Q: A glutamate juts from a largely hydrophobic stretch of helix in the target, a YbjN domain-containing protein from Clostridia. How does the nanobody meet it?

Target: MAEHWEAGFLGFLEVVLREISSDTQLDLGDQEDDQPVLRCILPVLRGGQVELPMEITVEHLKEGSSQLQIYCLLFDSIPPAAVPEVEKIIMRLNEFITLGHFGIYYRSRQIFFNHAYTVETETNSEGVLKNIGVTLDIIMETVDNAYDLLQKAVDMEITCAEAVEKNLVLVQ

Starting nanobody: DVQLQASGGGSVQAGGSLRLSCVASQNLSDAFFAGWYRQVPGSQRERVALILGKRIFYAGSVEGRFTISRDNAKNSIYLQMNNLKPEDSAVYYCRAVWEDSYWGQGTQVTVSS

Structure prediction before any mutation:
């Protein structure tokens, strides 16, 4: 039963992320097969005016190796009519994002941002924490930079073609 | 043997300013975050200002009046406190997080009306 580095790491991360969150919840689960999840709500979009729900998990892969996953929810239950242009805009945004990606969960019509990467767990706990700090900074900046455009697309106020014309997405 | 040394506290009248400094014995550019907290007797320490990467977070009660900054070359963080109020009176502690959380010894700030 592996267990203890991943849960311990999320426990420490929860303590430090509580300092910048409006809400945090660490769900360790009671069963052997429950995966621990750290949930937090970060007031980091539009200068703190818009909150970003985030989930962080750590999955054991093998001795000395785990996978960190960071999931952000941007929009929930978007209008079905907005989906085609949102898809196009997401593809444009992802073309130039070097870390993580935007996507759509179609059943719930949620727009999300997701990133996952592997970490070494036995030799450098300080390095793992520093790395997730840098990673979170990049994610928050990436999501913040795209938020207004995605909001306009969700509201059907802009098409992908218009976003390209107005230089609101990067082009080659 | 990590050390954080806070300084710059003192007494001022309401409306005044103070600048706190904290020097770390370990490289702050490697820290997960660093920041300032304050505590009045009988209460828990509360977050005042915090730097994580490029992002800065302030307690609502100090936003617009306090400014946190970091100088990696001097391995220091600062808290510029303007328009001080009596309720800002507290012991101010710096904190930095690497593999664990470390605290400075604190510096007293007293604001008289």
């Amino acid at each position: 039963m592996a267990e203890h580095w991943e849960a311990g790491f999320l426990g420490f991360l929860e303590v430090v992320l509580r300092e910048i969150s409006s809400d945090t919840q660490l769900d360790l689960g009671d069963q052997e097969d429950d995966q621990p999840v750290l949930r937090c709500i970060l007031p980091v979009l539009r200068g703190g005016q818009v909150e970003l729900p985030m989930e962080i998990t750590v999955e054991h892969l093998k001795e000395g190796s785990s996978q960190l996953q960071i999931y952000c929810l941007l929009f929930d239950s978007i209008p079905p009519a907005a989906v085609p242009e949102v898809e196009k805009i997401i593809m444009r945004l992802n073309e130039f994002i070097t870390l993580g990606h935007f996507g759509i969960y179609y059943r719930s019509r949620q727009i999300f941002f997701n990133h996952a990467y592997t970490v070494e767990t036995e030799t450098n706990s300080e390095g793992v924490l520093k790395n997730i700090g840098v990673t979170l900074d990049i994610i928050m900046e990436t999501v913040d930079n795209a938020y207004d455009l995605l909001q306009k697309a969700v509201d059907m106020e802009i098409t992908c073609a218009e976003a390209v014309e107005k230089n609101l997405v990067l082009v080659q | 043997d990590v050390q954080l040394q806070a300084s710059g506290g003192g007494s001022v009248q309401a409306g005044g300013s103070l600048r706190l400094s904290c020097v770390a014995s370990q490289n702050l550019s490697d820290a997960f975050f660093a920041g300032w907290y304050r505590q009045v007797p009988g209460s828990q320490r509360e977050r005042v200002a915090l730097i994580l990467g490029k992002r800065i977070f302030y307690a609502g009660s100090v936003e617009g009046r306090f400014t946190i900054s970091r100088d990696n070359a001097k391995n220091s963080i600062y808290l510029q406190m303007n328009n001080l109020k009596p309720e800002d009176s507290a012991v101010y502690y710096c904190r930095a997080v690497w593999e664990d959380s470390y605290w400075g010894q604190g510096t007293q700030v007293t604001v008289s009306s």

A: That is target E19, numbering each chain sequentially rather than by antibody convention. Binder R95 forms a salt bridge with it and Y37 a hydrogen bond, while the CDR loops cover the surrounding helices. All structures and effects here come from computed predictions of the interface, not measurements.

Q: What does the binder mutation G53S do in CDR2?

A: Predicted binding is about unchanged. Glycine only grazes target D137, whereas serine hydrogen-bonds to it. That gain may be offset as binder K54 loses its backbone bond to D137 and R55 its links to target V44 and D144. The start remains the parent sequence.

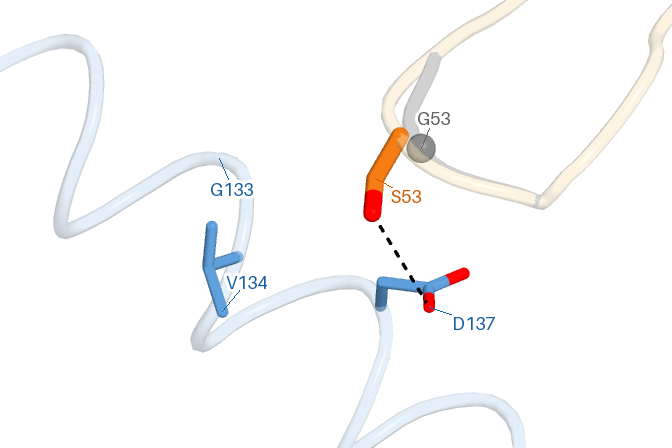
G53S near target G133, V134 and D137, with the old side chain gray, the new one orange and target residues blue. In every panel, a dashed line is a polar contact in that particular model; the text goes by what most predictions agree on, which may be fewer bonds.

Q: And F32V in CDR1?

A: This design is a much poorer predicted binder. F32 nestles among target L13, V16, L17, L129, I132, G133 and L136. Valine may leave that hydrophobic patch underfilled, though its placement is uncertain.

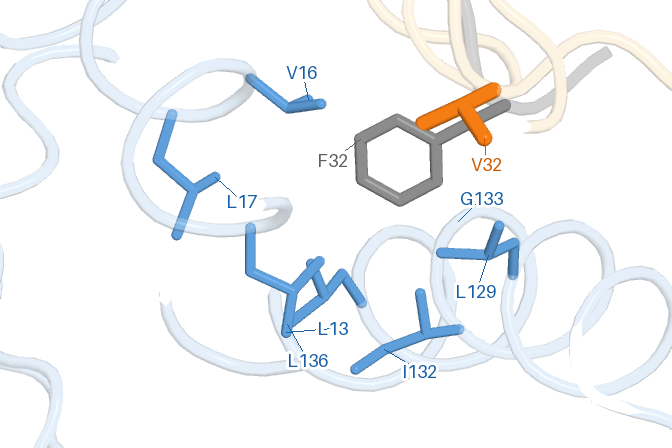
F32V among target L13, V16, L129 and L136.

Q: What about F32W?

A: It is a poorer predicted binder, with no reliable pose. Tryptophan keeps the aromatic character, but may be too bulky where phenylalanine fits.

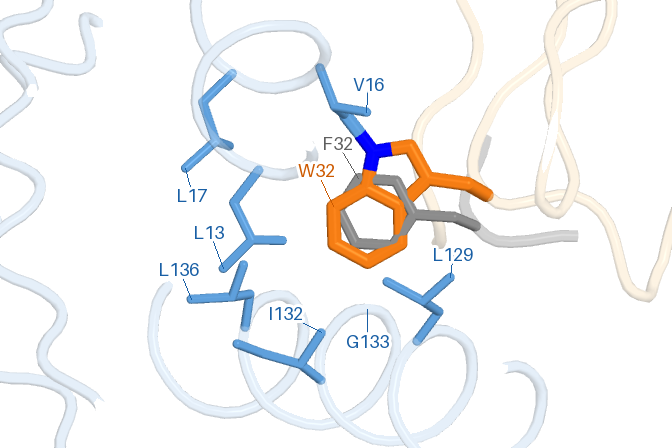
F32W beside target V16, L17, I132 and G133.

Q: How do K54E, V97I and W98Y fare together?

A: They make a poorer predicted binder. In the parent sequence, K54 pairs with target E141, V97 touches F12 and V16, and W98 rests on E126. Reversing the lysine's charge could cause repulsion, but the new contacts are unresolved and no mutation is isolated.

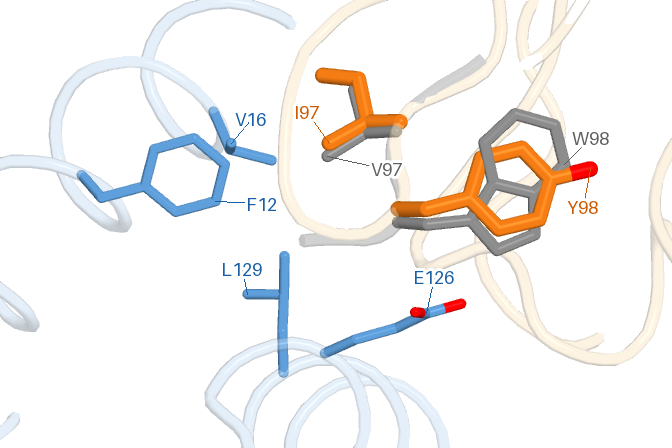
V97I and W98Y with target F12, V16, E126 and L129.

Q: What happens with L52N in CDR2?

A: The result is a much poorer predicted binder, without a dependable pose. L52 only brushes target I20, G133, D137 and M140, so its contacts hardly explain the size of the drop. Burying a polar amide there may be costly.

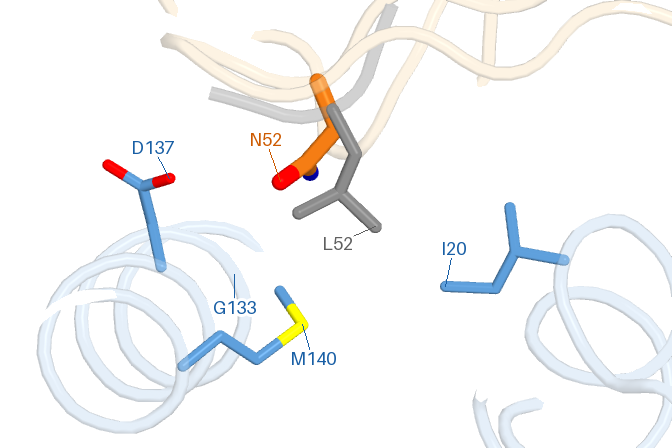
L52N laid onto the earlier design's pose, near target I20, G133, D137 and M140.

Q: And K54L?

A: That is a poorer predicted binder. Lysine bonds to target D137 through its backbone and to E141 through its charge. Leucine's position is unclear, but it cannot form that salt bridge, which plausibly matters on this acidic surface.

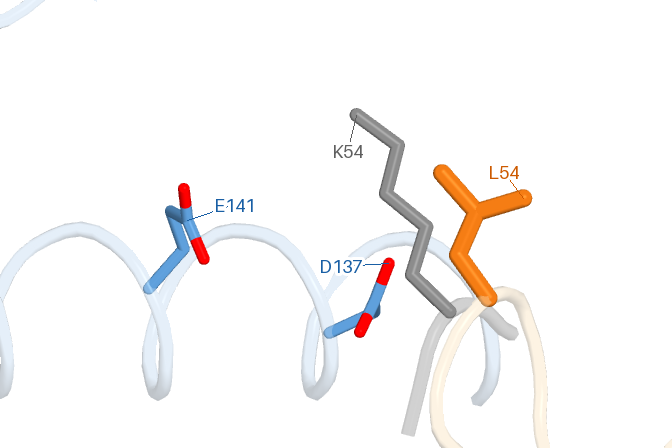
K54L beside target D137 and E141.

Q: What about R95K, E99G and S101T in CDR3?

A: The trio gives a much poorer predicted binder. Originally, R95 pairs with target E19, E99 lies against E126, and S101 skims F12. Lysine might reach E19 less well and glycine might loosen the loop, but the model settles on no pose and the effects are inseparable.

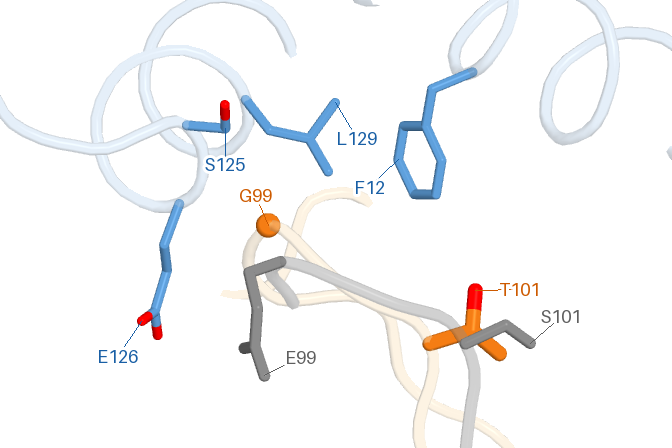
E99G and S101T near target F12, S125, E126 and L129.

Q: How does E99I do?

A: It yields a poorer predicted binder, despite removing a negative charge next to target E126. The old contacts do not explain this, and the new ones are uncertain.

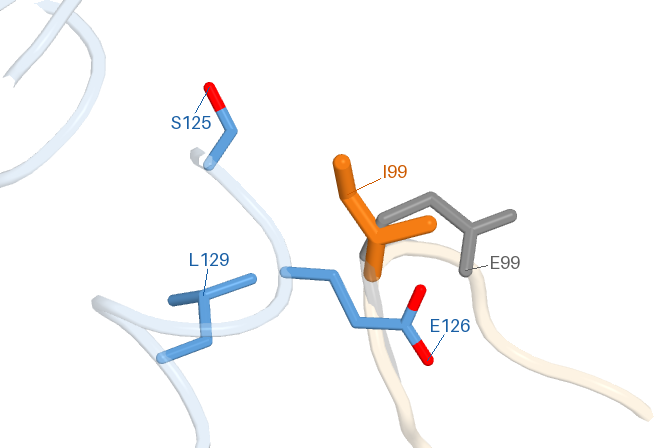
E99I with target S125, E126 and L129.

Q: And F57I in CDR2?

A: A much poorer predicted binder results. The F57 ring lies on target I20 and V44. Isoleucine cannot be placed reliably, but probably covers that hydrophobic surface less well.

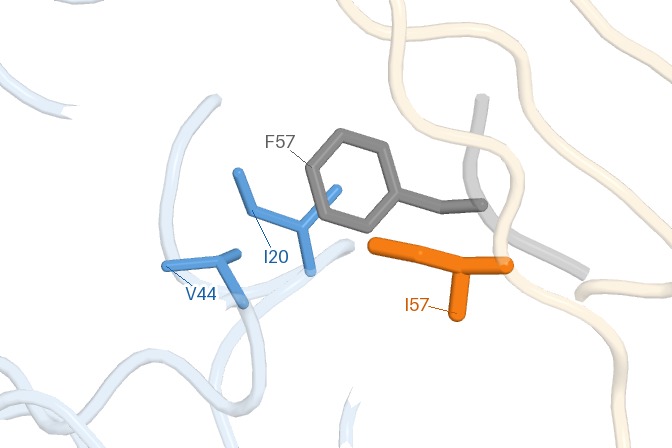
F57I beside target I20 and V44.

Q: What comes of F33V, L52Y and R55H?

A: This design is a much poorer predicted binder, with unresolved geometry. In the parent sequence, F33 contacts target V16 and E19, L52 sits near I20, and R55 bonds to the V44 and M140 backbones and pairs with D144. Short, mostly neutral histidine is unlikely to replace that network, though either other mutation could contribute.

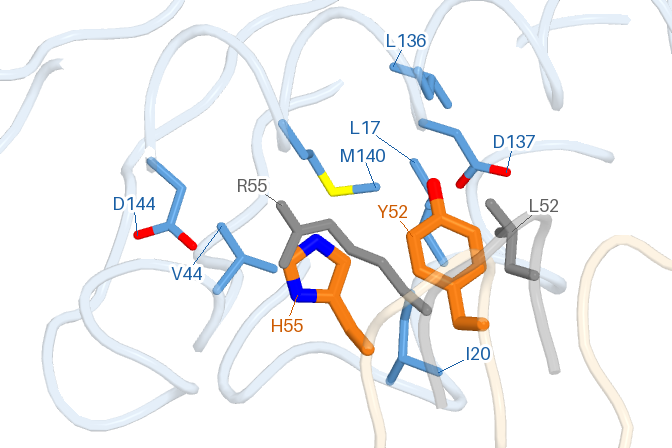
R55H and L52Y among target I20, V44, D137, M140 and D144.

Q: And F32L, F57Y and S101I?

A: Together they give a poorer predicted binder. They remove the ring between the target helices, add a hydroxyl near target I20 and V44, and add bulk near F12. With no trustworthy structure, the cause stays open.

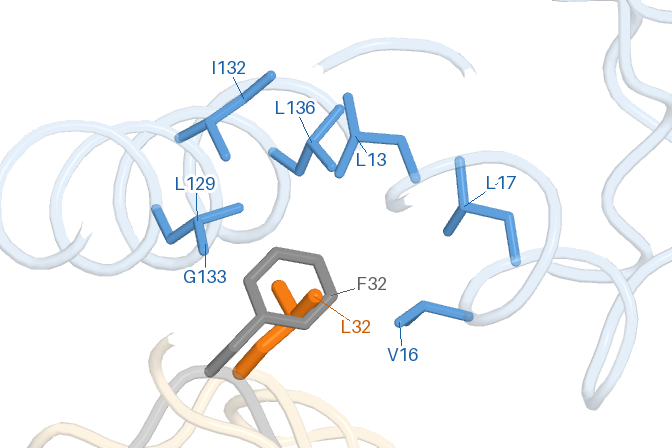
F32L among target L13, V16, L129 and L136.

Q: What does D30Q do in CDR1?

A: It makes the nanobody a poorer predicted binder. D30 forms a salt bridge with target K130. Wherever neutral glutamine sits, it lacks that attraction, the likely cost.

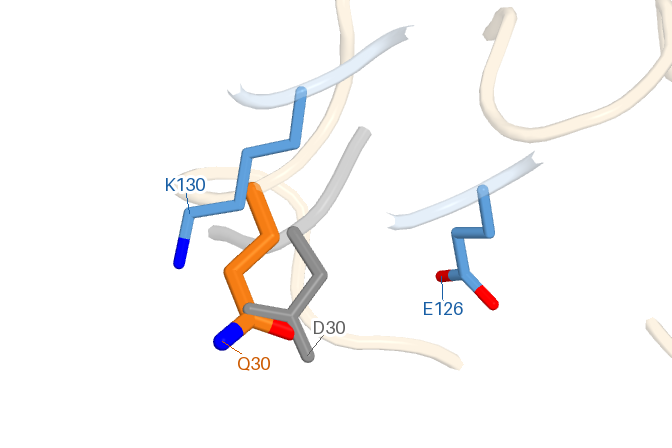
D30Q near target E126 and K130.

Q: How about F32V, F33L and G53S?

A: This design is a better predicted binder and becomes the parent sequence. V32 trades phenylalanine's broad contacts for target F12 and V16, L33 keeps E19 but leaves V16, and S53 settles against G133, V134 and D137. Binder E99 gains target L129, while Q26 and R55 lose hydrogen bonds to target E126 and V44. Since F32V alone hurts greatly and G53S alone is neutral, the mutations seem interdependent, perhaps letting the loops seat differently.

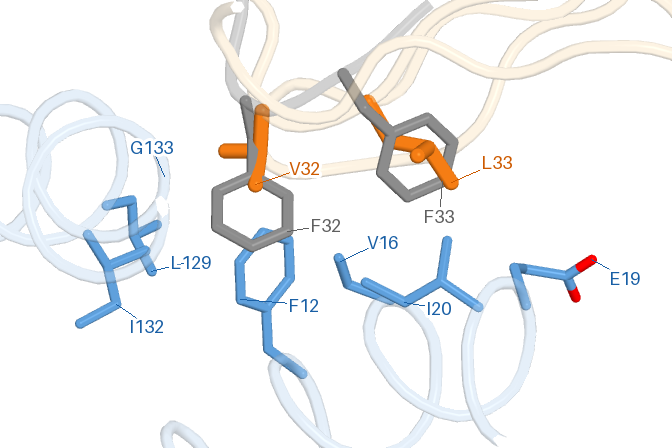
F32V and F33L with target F12, V16, E19 and L129.

Q: What does V97I do on that background?

A: It produces a better predicted binder and is carried forward. Both side chains touch target F12, so the contacts show no clear reason; the extra carbon may fill space more snugly.

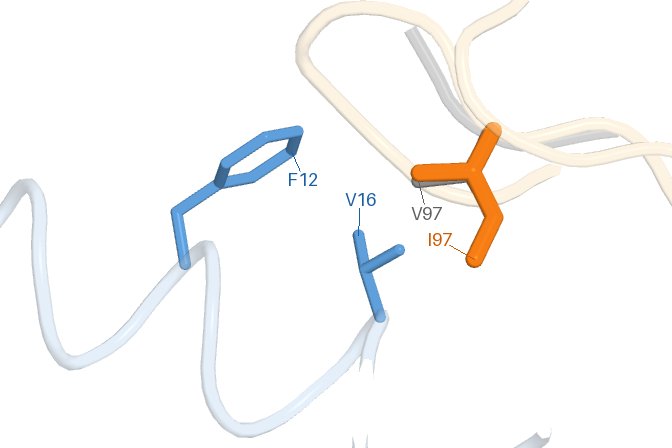
V97I beside target F12 and V16.

Q: And L52A, S53G and E99V?

A: That combination is a much poorer predicted binder. Binder position 52 shifts from target M140 to I20, position 53 gives up its hydrogen bond to D137, and position 99 moves from L129 to E126. Binder R55 also loses its bonds to target D137, E141 and D144, suggesting a loosened CDR2, though no single mutation can be blamed.

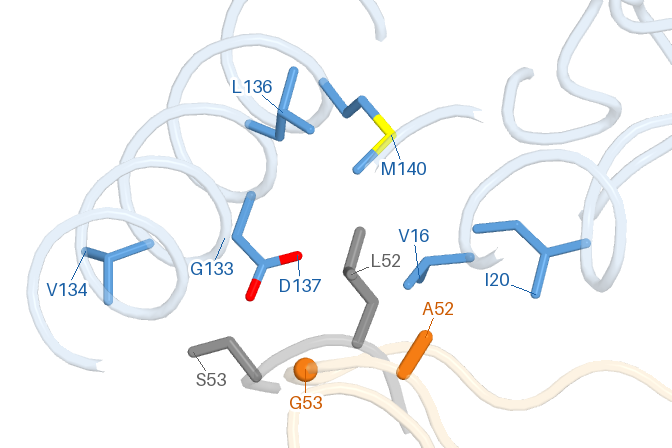
L52A and S53G near target I20, V134, D137 and M140.

Q: What about F57L?

A: It is a much poorer predicted binder. Leucine retains target I20 but loses V44, even as binder V32 picks up target L129. Taken with F57I, this suggests the ring's reach matters.

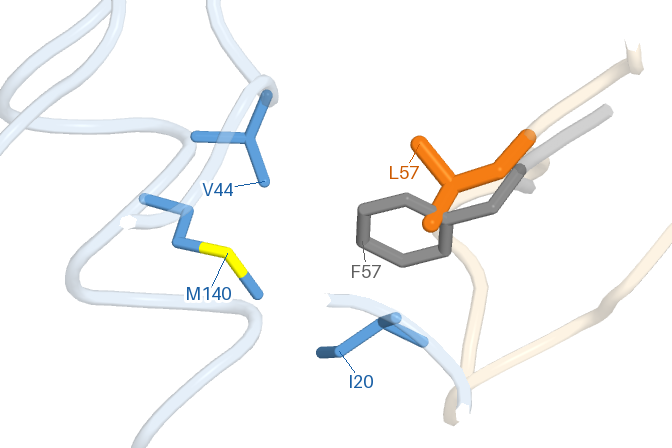
F57L with target I20, V44 and M140.

Q: How does E99L fare?

A: The design is a better predicted binder and the new parent sequence. Glutamate touches target L129 and sits near the like-charged E126; leucine lies against F12, S125 and E126. Binder V32 and I97 leave target F12, while V32 gains L129 and W98 gains E126. Charge relief may help, but given E99I, side-chain shape or the intervening mutations probably matter too.

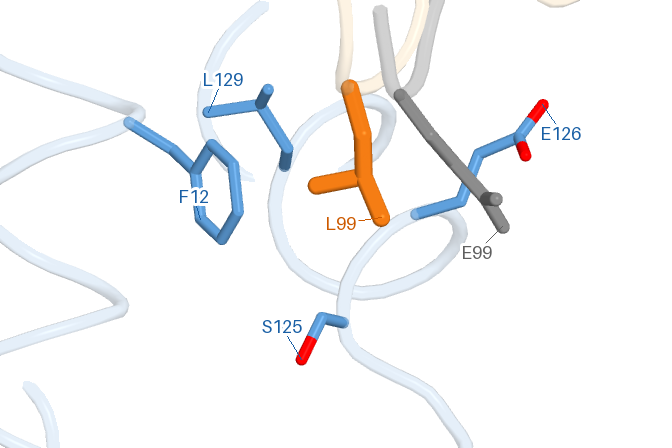
E99L among target F12, S125, E126 and L129.

Q: And W98H?

A: Histidine makes a much poorer predicted binder. Tryptophan rests on target E126, whereas histidine holds no consistent contact, and binder L99 loses target F12 and S125. The large ring may brace the loop.

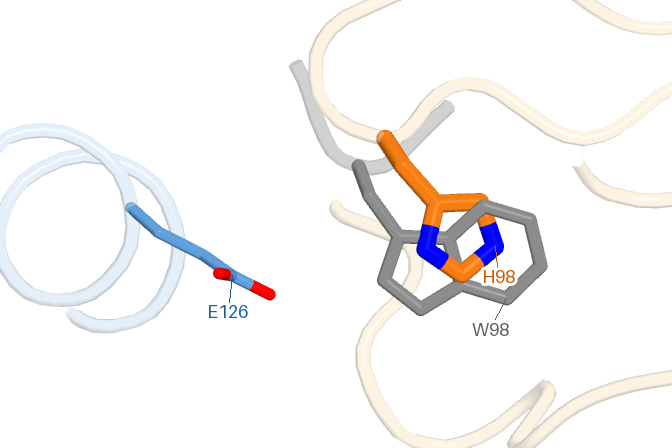
W98H beside target E126.

Q: Which design is best overall?

A: The one carrying F32V, F33L, G53S, V97I and E99L. It is a much better predicted binder than the start, with a confidently modelled interface.

Its sequence: DVQLQASGGGSVQAGGSLRLSCVASQNLSDAVLAGWYRQVPGSQRERVALILSKRIFYAGSVEGRFTISRDNAKNSIYLQMNNLKPEDSAVYYCRAIWLDSYWGQGTQVTVSS

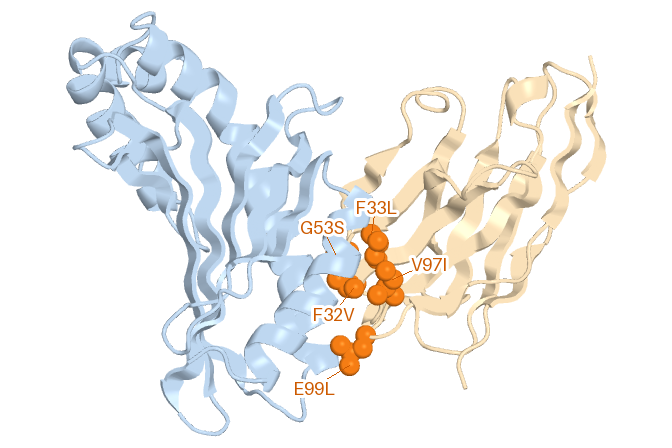
The final complex, with the target pale blue, the binder pale orange and side chains that differ from the start as orange spheres.

Q: What does this target want from a binder?

A: The predictions favor hydrophobic packing bordered by matched polar groups. Binder Y37 and R95 hold target E19, although neither is varied alone, and acidic D30 meets target K130. In CDR2, S53 and the backbones of basic K54 and R55 bond to target D137, with R55 also reaching D144.

For packing, they favor binder L52 and aromatic F57 over target I20, I97 on V16, a large W98 on E126, and L99 by F12. The smaller V32 and L33 are favored as a set with S53.

They disfavor changing F32 alone, making position 52 polar, removing the charge at 30 or 54, and shrinking the aromatic side chains at 57 or 98.